# Editing an antibody Fv against a Lachnospiraceae HTH LytTR-type domain-containing protein

Target: MRVRIEIEPELPEDEVIIRCRKVEEHILKLQQMAVDSGPGDSCIALQSGDTKYYVPLAQLLFFETEGKLVQAHTADRLYLTDRKLYELEESLPGSFMRISKSTIVNLDHIYSITRNLTASSIVEFYGTAKKVYVSRNYYKALTERLGEKRRKI

Starting Fv, each chain numbered sequentially: VH: EVQLVESGGGLVQPGGSLRLSCAASGFTISRYEMHWVRQAPGKGLEWVASILVYAGGTSYADSVKGRFTISADTSKNTAYLQMNSLRAEDTAVYYCARDPVGTGFGGEPTGALDYWGQGTLVTVSS VL: DIQMTQSPSSLSASVGDRVTITCRASQSIGDWLAWYQQKPGKAPKLLIYSADDLQSGVPSRFSGSRSGTDFTLTISSLQPEDFATYYCQQSDHISDIYTFGQGTKVEIK

All structures and binding outcomes here are computed predictions, not assay results.

## VL D96H

Problem: VL Asp96 forms a salt bridge with target Lys101 and hydrogen-bonds to target Ser135 and the Asn137 backbone. Can histidine replace it?

Solution: The edit is predicted to impair binding. No reliable pose emerges, perhaps because those contacts need a small, negative side chain.

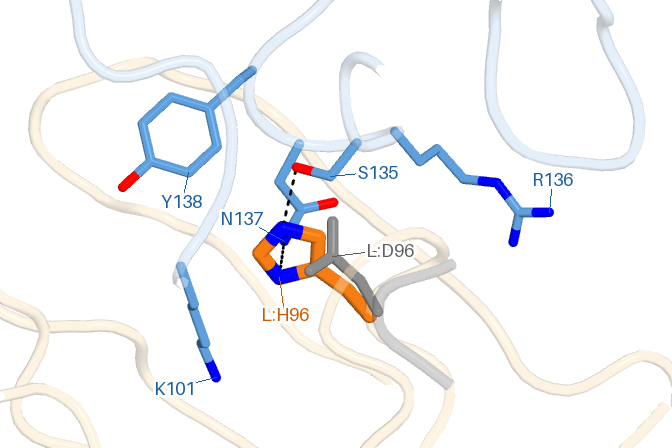
VL D96H near target Lys101, Ser135 and Asn137, with the old side chain gray, the new one orange and the target blue. Throughout, dashed lines are the polar contacts of just the one model drawn; the description keeps to bonds found in a majority of the models.

## VH V101P

Problem: VH Val101, in CDR-H3, only grazes target Lys101. What does proline do?

Solution: Predicted binding is essentially unchanged. Proline makes no lasting contact, but valine probably had little to lose.

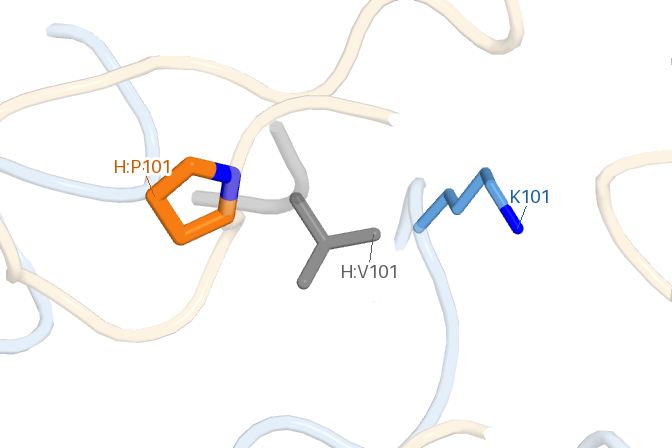
VH V101P near target Lys101.

## VL I94L

Problem: VL Ile94 rests against target Tyr133. Does its isomer behave differently?

Solution: The variant is predicted to match the baseline. Leucine keeps the packing and adds a backbone hydrogen bond to target Arg136, so either hydrophobic shape seems to serve.

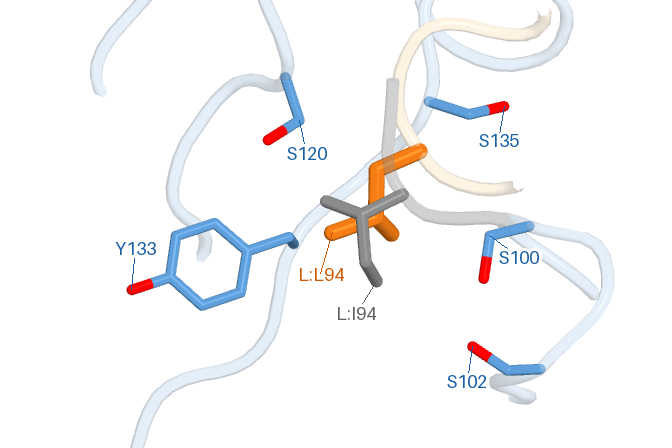
VL I94L near target Ser120 and Tyr133.

## VH E33Y

Problem: VH Glu33 pairs with target Lys101 and hydrogen-bonds to target Asn137. What if it becomes aromatic?

Solution: Predicted binding holds steady. Tyrosine packs against both residues, while VH Glu108 gains contacts with target Leu85, Tyr86 and Arg98, possibly offsetting the lost polar bonds.

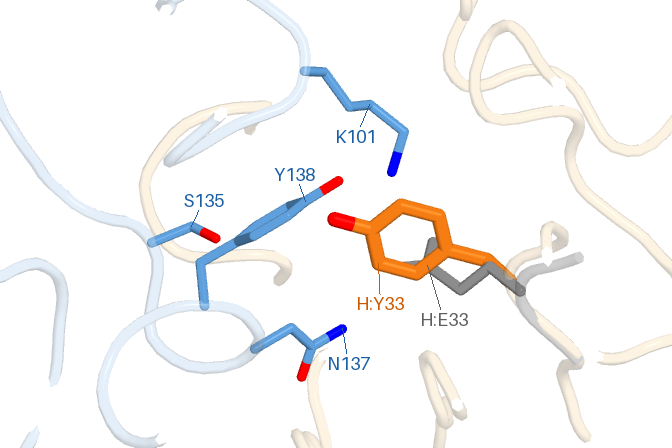
VH E33Y near target Lys101 and Asn137.

## VH Y54H + VL D96Y + VL I97Q

Problem: VH Tyr54 brushes target Tyr138, VL Ile97 brushes target Arg136, and VL Asp96 bonds to target Lys101, Ser135 and Asn137. How does replacing all three fare?

Solution: This is predicted to impair binding severely, leaving no dependable pose. Losing VL Asp96 is a plausible cause, given D96H, but the other edits may contribute.

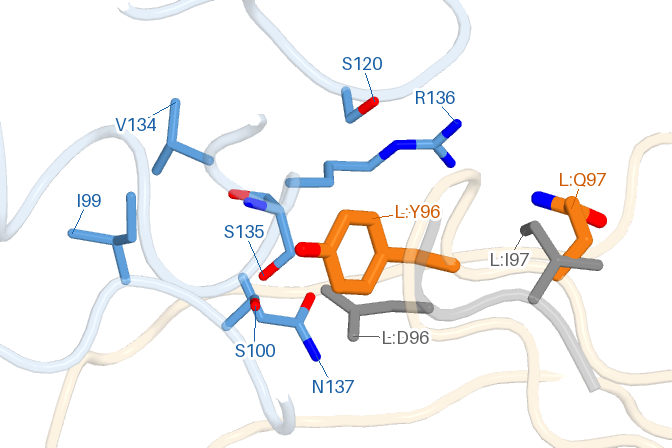
VL D96Y + VL I97Q, laid onto the baseline pose, near target Ser135, Arg136 and Asn137.

## VH E108D

Problem: VH Glu108 lies against target Lys84 and Tyr86, forming a salt bridge with the lysine. What does a shorter acid do?

Solution: It is predicted to improve binding and becomes the baseline. Aspartate packs against target Leu85 and Tyr86, hydrogen-bonds to their backbone and pairs with target Arg98. VL Ile94 and Ser95 also gain bonds to target Ser120. The shorter side chain probably seats its charge better at the start of the target helix, where backbone NH groups are exposed.

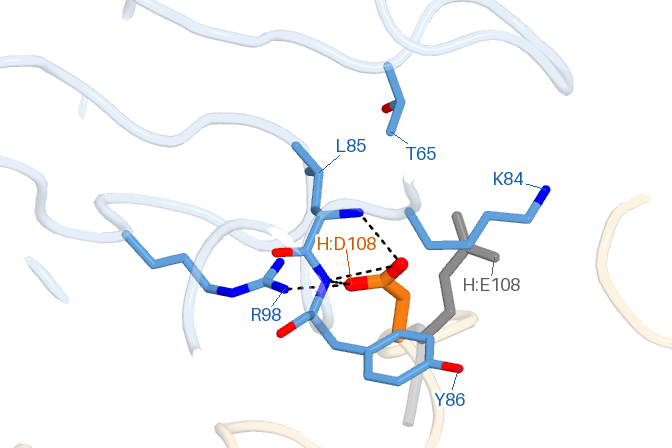
VH E108D near target Lys84, Leu85, Tyr86 and Arg98.

## VH L52I

Problem: VH Leu52 sits against target Asn137 and Tyr138. Does moving its branch point matter?

Solution: The swap is predicted to impair binding. Isoleucine touches the same residues, while contacts elsewhere with target Glu90 and Ser120 give way to others with Arg136 and Asn137. Branching nearer the backbone may fit less well, though the contacts offer no clear explanation.

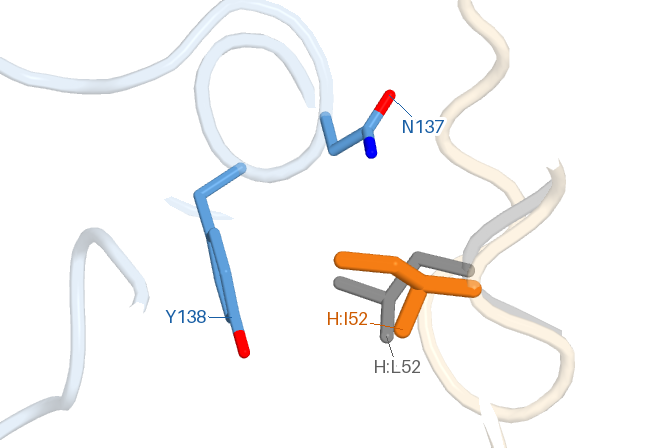
VH L52I near target Asn137 and Tyr138.

## VH F105G + VH G107E + VL S91Y

Problem: VH Phe105 and VL Ser91 make no lasting target contact, and VH Gly107 skims target Tyr86. What do these edits do together?

Solution: The trio is predicted to improve binding and is carried forward. VL Tyr91 packs against target Lys101, and VH Asp99 gains a salt bridge to it. The edited VH positions remain peripheral, and contacts with target Glu90 disappear. Enclosing the lysine more fully may help, but no single edit can be credited.

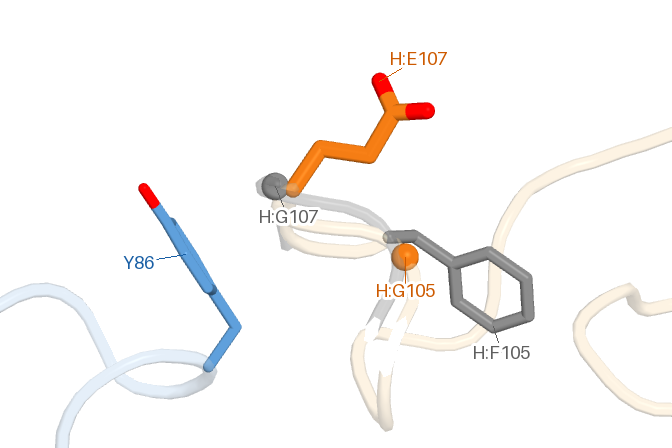
VH G107E + VH F105G near target Tyr86.

## VH G106Y + VH D108W + VH P109E

Problem: VH Gly106 grazes target Tyr86, VH Asp108 holds target Leu85, Tyr86 and Arg98, and VH Pro109 leans on target Arg98 and Lys101. How does this reworked loop compare?

Solution: The combination is predicted to impair binding. Tryptophan lies against target Lys68, Val70 and Lys84, and the new tyrosine adds little. VH Glu109 takes over bonds to target Arg98 and the Tyr86 backbone, apparently without making up for the combined changes.

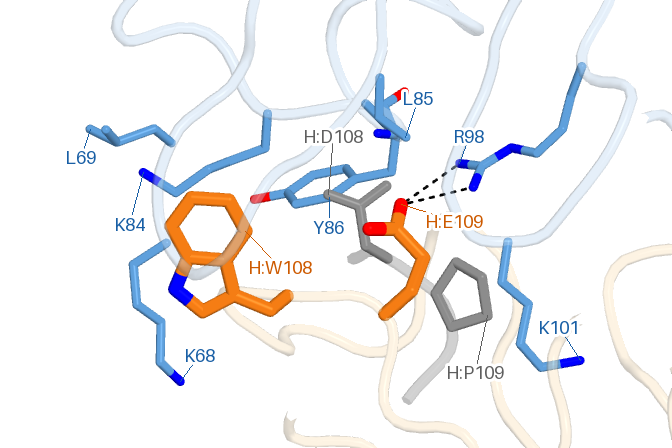
VH D108W + VH P109E, with the old binder laid onto the new pose, near target Lys68, Lys84, Tyr86 and Arg98.

## VL Q55E

Problem: VL Gln55, in CDR-L2, has no stable target contact. Does a charge here register?

Solution: Predicted binding stays level. Glutamate also finds no partner, although VL Ile94 loses its packing against target Tyr133.

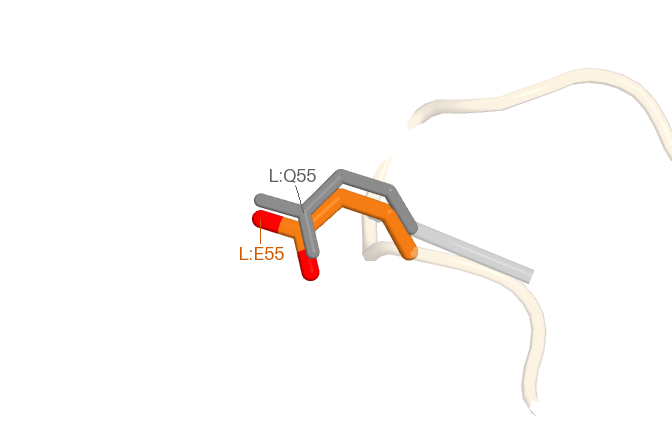
VL Q55E, with no target residue close enough to draw.

## VH G57F

Problem: VH Gly57 lightly touches target Asn137. What happens with a ring here?

Solution: Phenylalanine is predicted to impair binding sharply. No trustworthy pose is found, suggesting that CDR-H2 needs glycine's small size or backbone freedom.

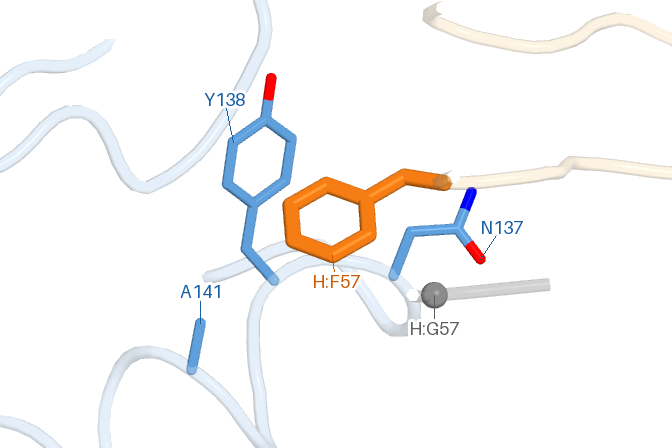
VH G57F near target Asn137, Tyr138 and Ala141.

## VH L52V + VH D108W + VL Y98E

Problem: VH Leu52 contacts target Asn137 and Tyr138, VH Asp108 holds target Leu85, Tyr86 and Arg98, and VL Tyr98 skims target Lys101. What follows from changing all three?

Solution: The variant is predicted to impair binding greatly. The pose shifts, valine keeps leucine's partners, and glutamate pairs with target Lys101. Tryptophan touches only target Lys68, and VH Glu33 loses its bond to target Asn137. Removing VH Asp108 is again suspect, though not tested alone.

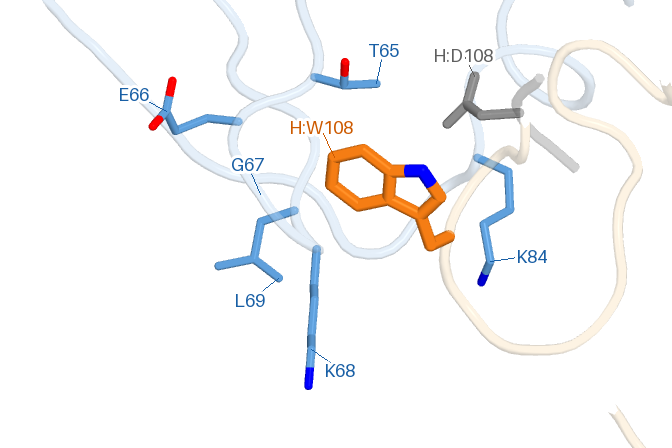
VH D108W, with the old binder laid onto the new pose, near target Gly67, Lys68 and Lys84.

## VH L113F

Problem: VH Leu113, near the end of CDR-H3, makes no steady target contact. Does phenylalanine change anything?

Solution: The edit is predicted to improve binding and joins the baseline. The ring stays off the target, but VH Ser50 and Ser59 gain bonds to target Asn137, while VL Asp96 loses bonds to target Ser135 and Asn137. Altered packing within the Fv may reposition the loops.

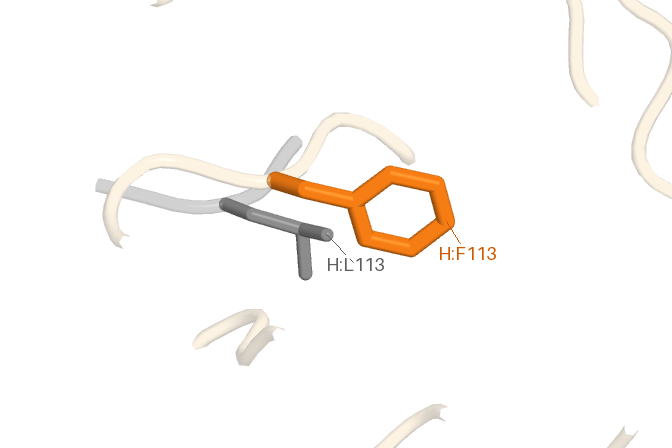
VH L113F, with no target residue close enough to draw.

## VL I94S

Problem: VL Ile94 packs against target Tyr133 and shares a backbone hydrogen bond with target Ser120. How does a small polar residue do?

Solution: Serine is predicted to impair binding. It adds a bond to target Ser120, but both it and VL His93 lose the Tyr133 packing, and VH contacts with target Arg136 fall away. Since leucine is tolerated, hydrophobic bulk probably helps, although Q55E sheds this position's Tyr133 contact without evident cost.

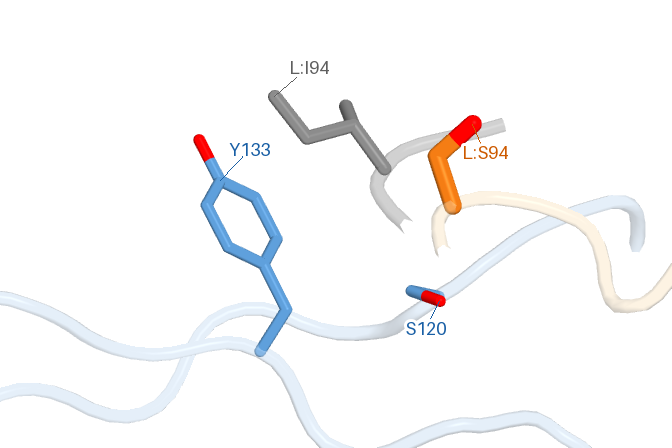
VL I94S near target Ser120 and Tyr133.

## VH V101P

Problem: In the current baseline, VH Val101 brushes target Tyr138. What does proline do in this setting?

Solution: Again, predicted binding hardly moves. Proline only skims target Arg98 and Tyr138, consistent with a peripheral role.

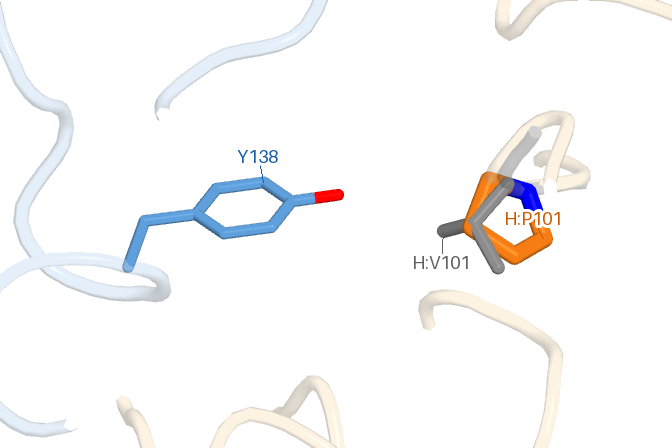
VH V101P near target Tyr138.

## VH S59D

Problem: VH Ser59 rests against target Arg136 and hydrogen-bonds to target Asn137. How does an acid fare?

Solution: Aspartate is predicted to impair binding markedly. It forms a salt bridge with target Arg136, but VH positions 50, 57, 58 and 59 all lose their bonds to target Asn137. That network seems worth more than the charge pair.

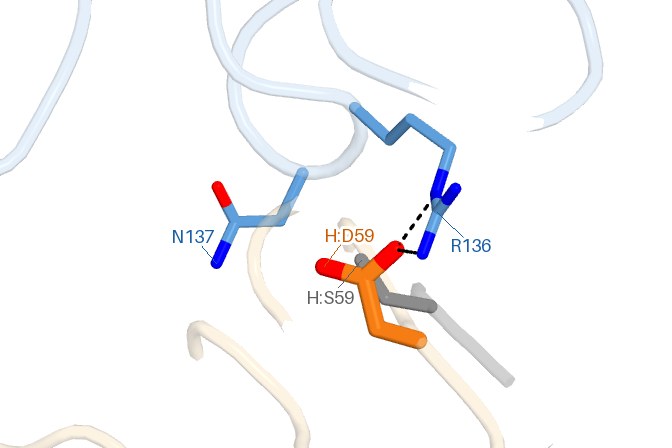
VH S59D near target Arg136 and Asn137.

## VH E107Y

Problem: VH Glu107 has only glancing contact with target Tyr86. What does tyrosine do?

Solution: Predicted binding is much the same. The ring also just grazes target Tyr86, so the charge here appears dispensable.

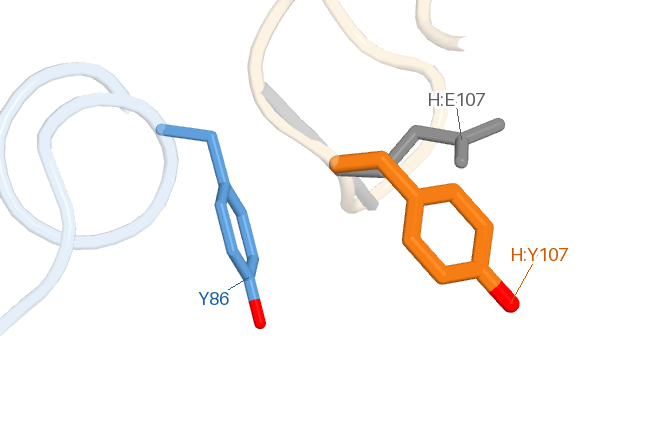
VH E107Y near target Tyr86.

## What this target wants

The best design carries VH F105G + G107E + E108D + L113F and VL S91Y. It has a confidently modelled interface and is predicted to bind far better than the start.

Final Fv: VH: EVQLVESGGGLVQPGGSLRLSCAASGFTISRYEMHWVRQAPGKGLEWVASILVYAGGTSYADSVKGRFTISADTSKNTAYLQMNSLRAEDTAVYYCARDPVGTGGGEDPTGAFDYWGQGTLVTVSS VL: DIQMTQSPSSLSASVGDRVTITCRASQSIGDWLAWYQQKPGKAPKLLIYSADDLQSGVPSRFSGSRSGTDFTLTISSLQPEDFATYYCQQYDHISDIYTFGQGTKVEIK

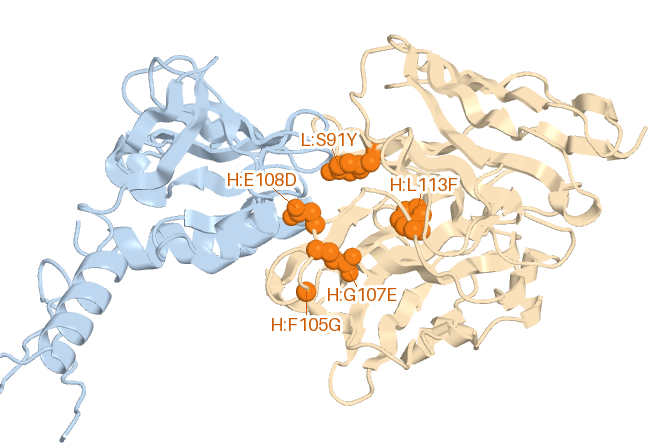
The final complex, with the target pale blue, the binder pale orange and changed side chains as orange spheres.

Around target Asn137 and Tyr138, the predictions favor a close-fitting CDR-H2, with leucine at VH 52, glycine at VH 57 and serines at VH 50 and 59. They favor aspartate at VH 108 for target Arg98 and the Leu85–Tyr86 backbone, and at VL 96, which finishes paired with target Arg136.

In the best model, acids (VH Glu33 and Asp99) and aromatic rings (VL Trp32, Tyr91 and Tyr98) surround target Lys101, while VL Asp52 and Asp53 pair with target Lys68. A hydrophobic VL 94 is preferred beside target Tyr133, as is phenylalanine at VH 113 behind the interface. VH 101, VH 107 and VL 55 tolerate the edits tried.

The predictions argue against rings at VH 57, VH 108 or VL 96, branching near the backbone at VH 52, and trading the hydrogen bonds around target Asn137 for a salt bridge.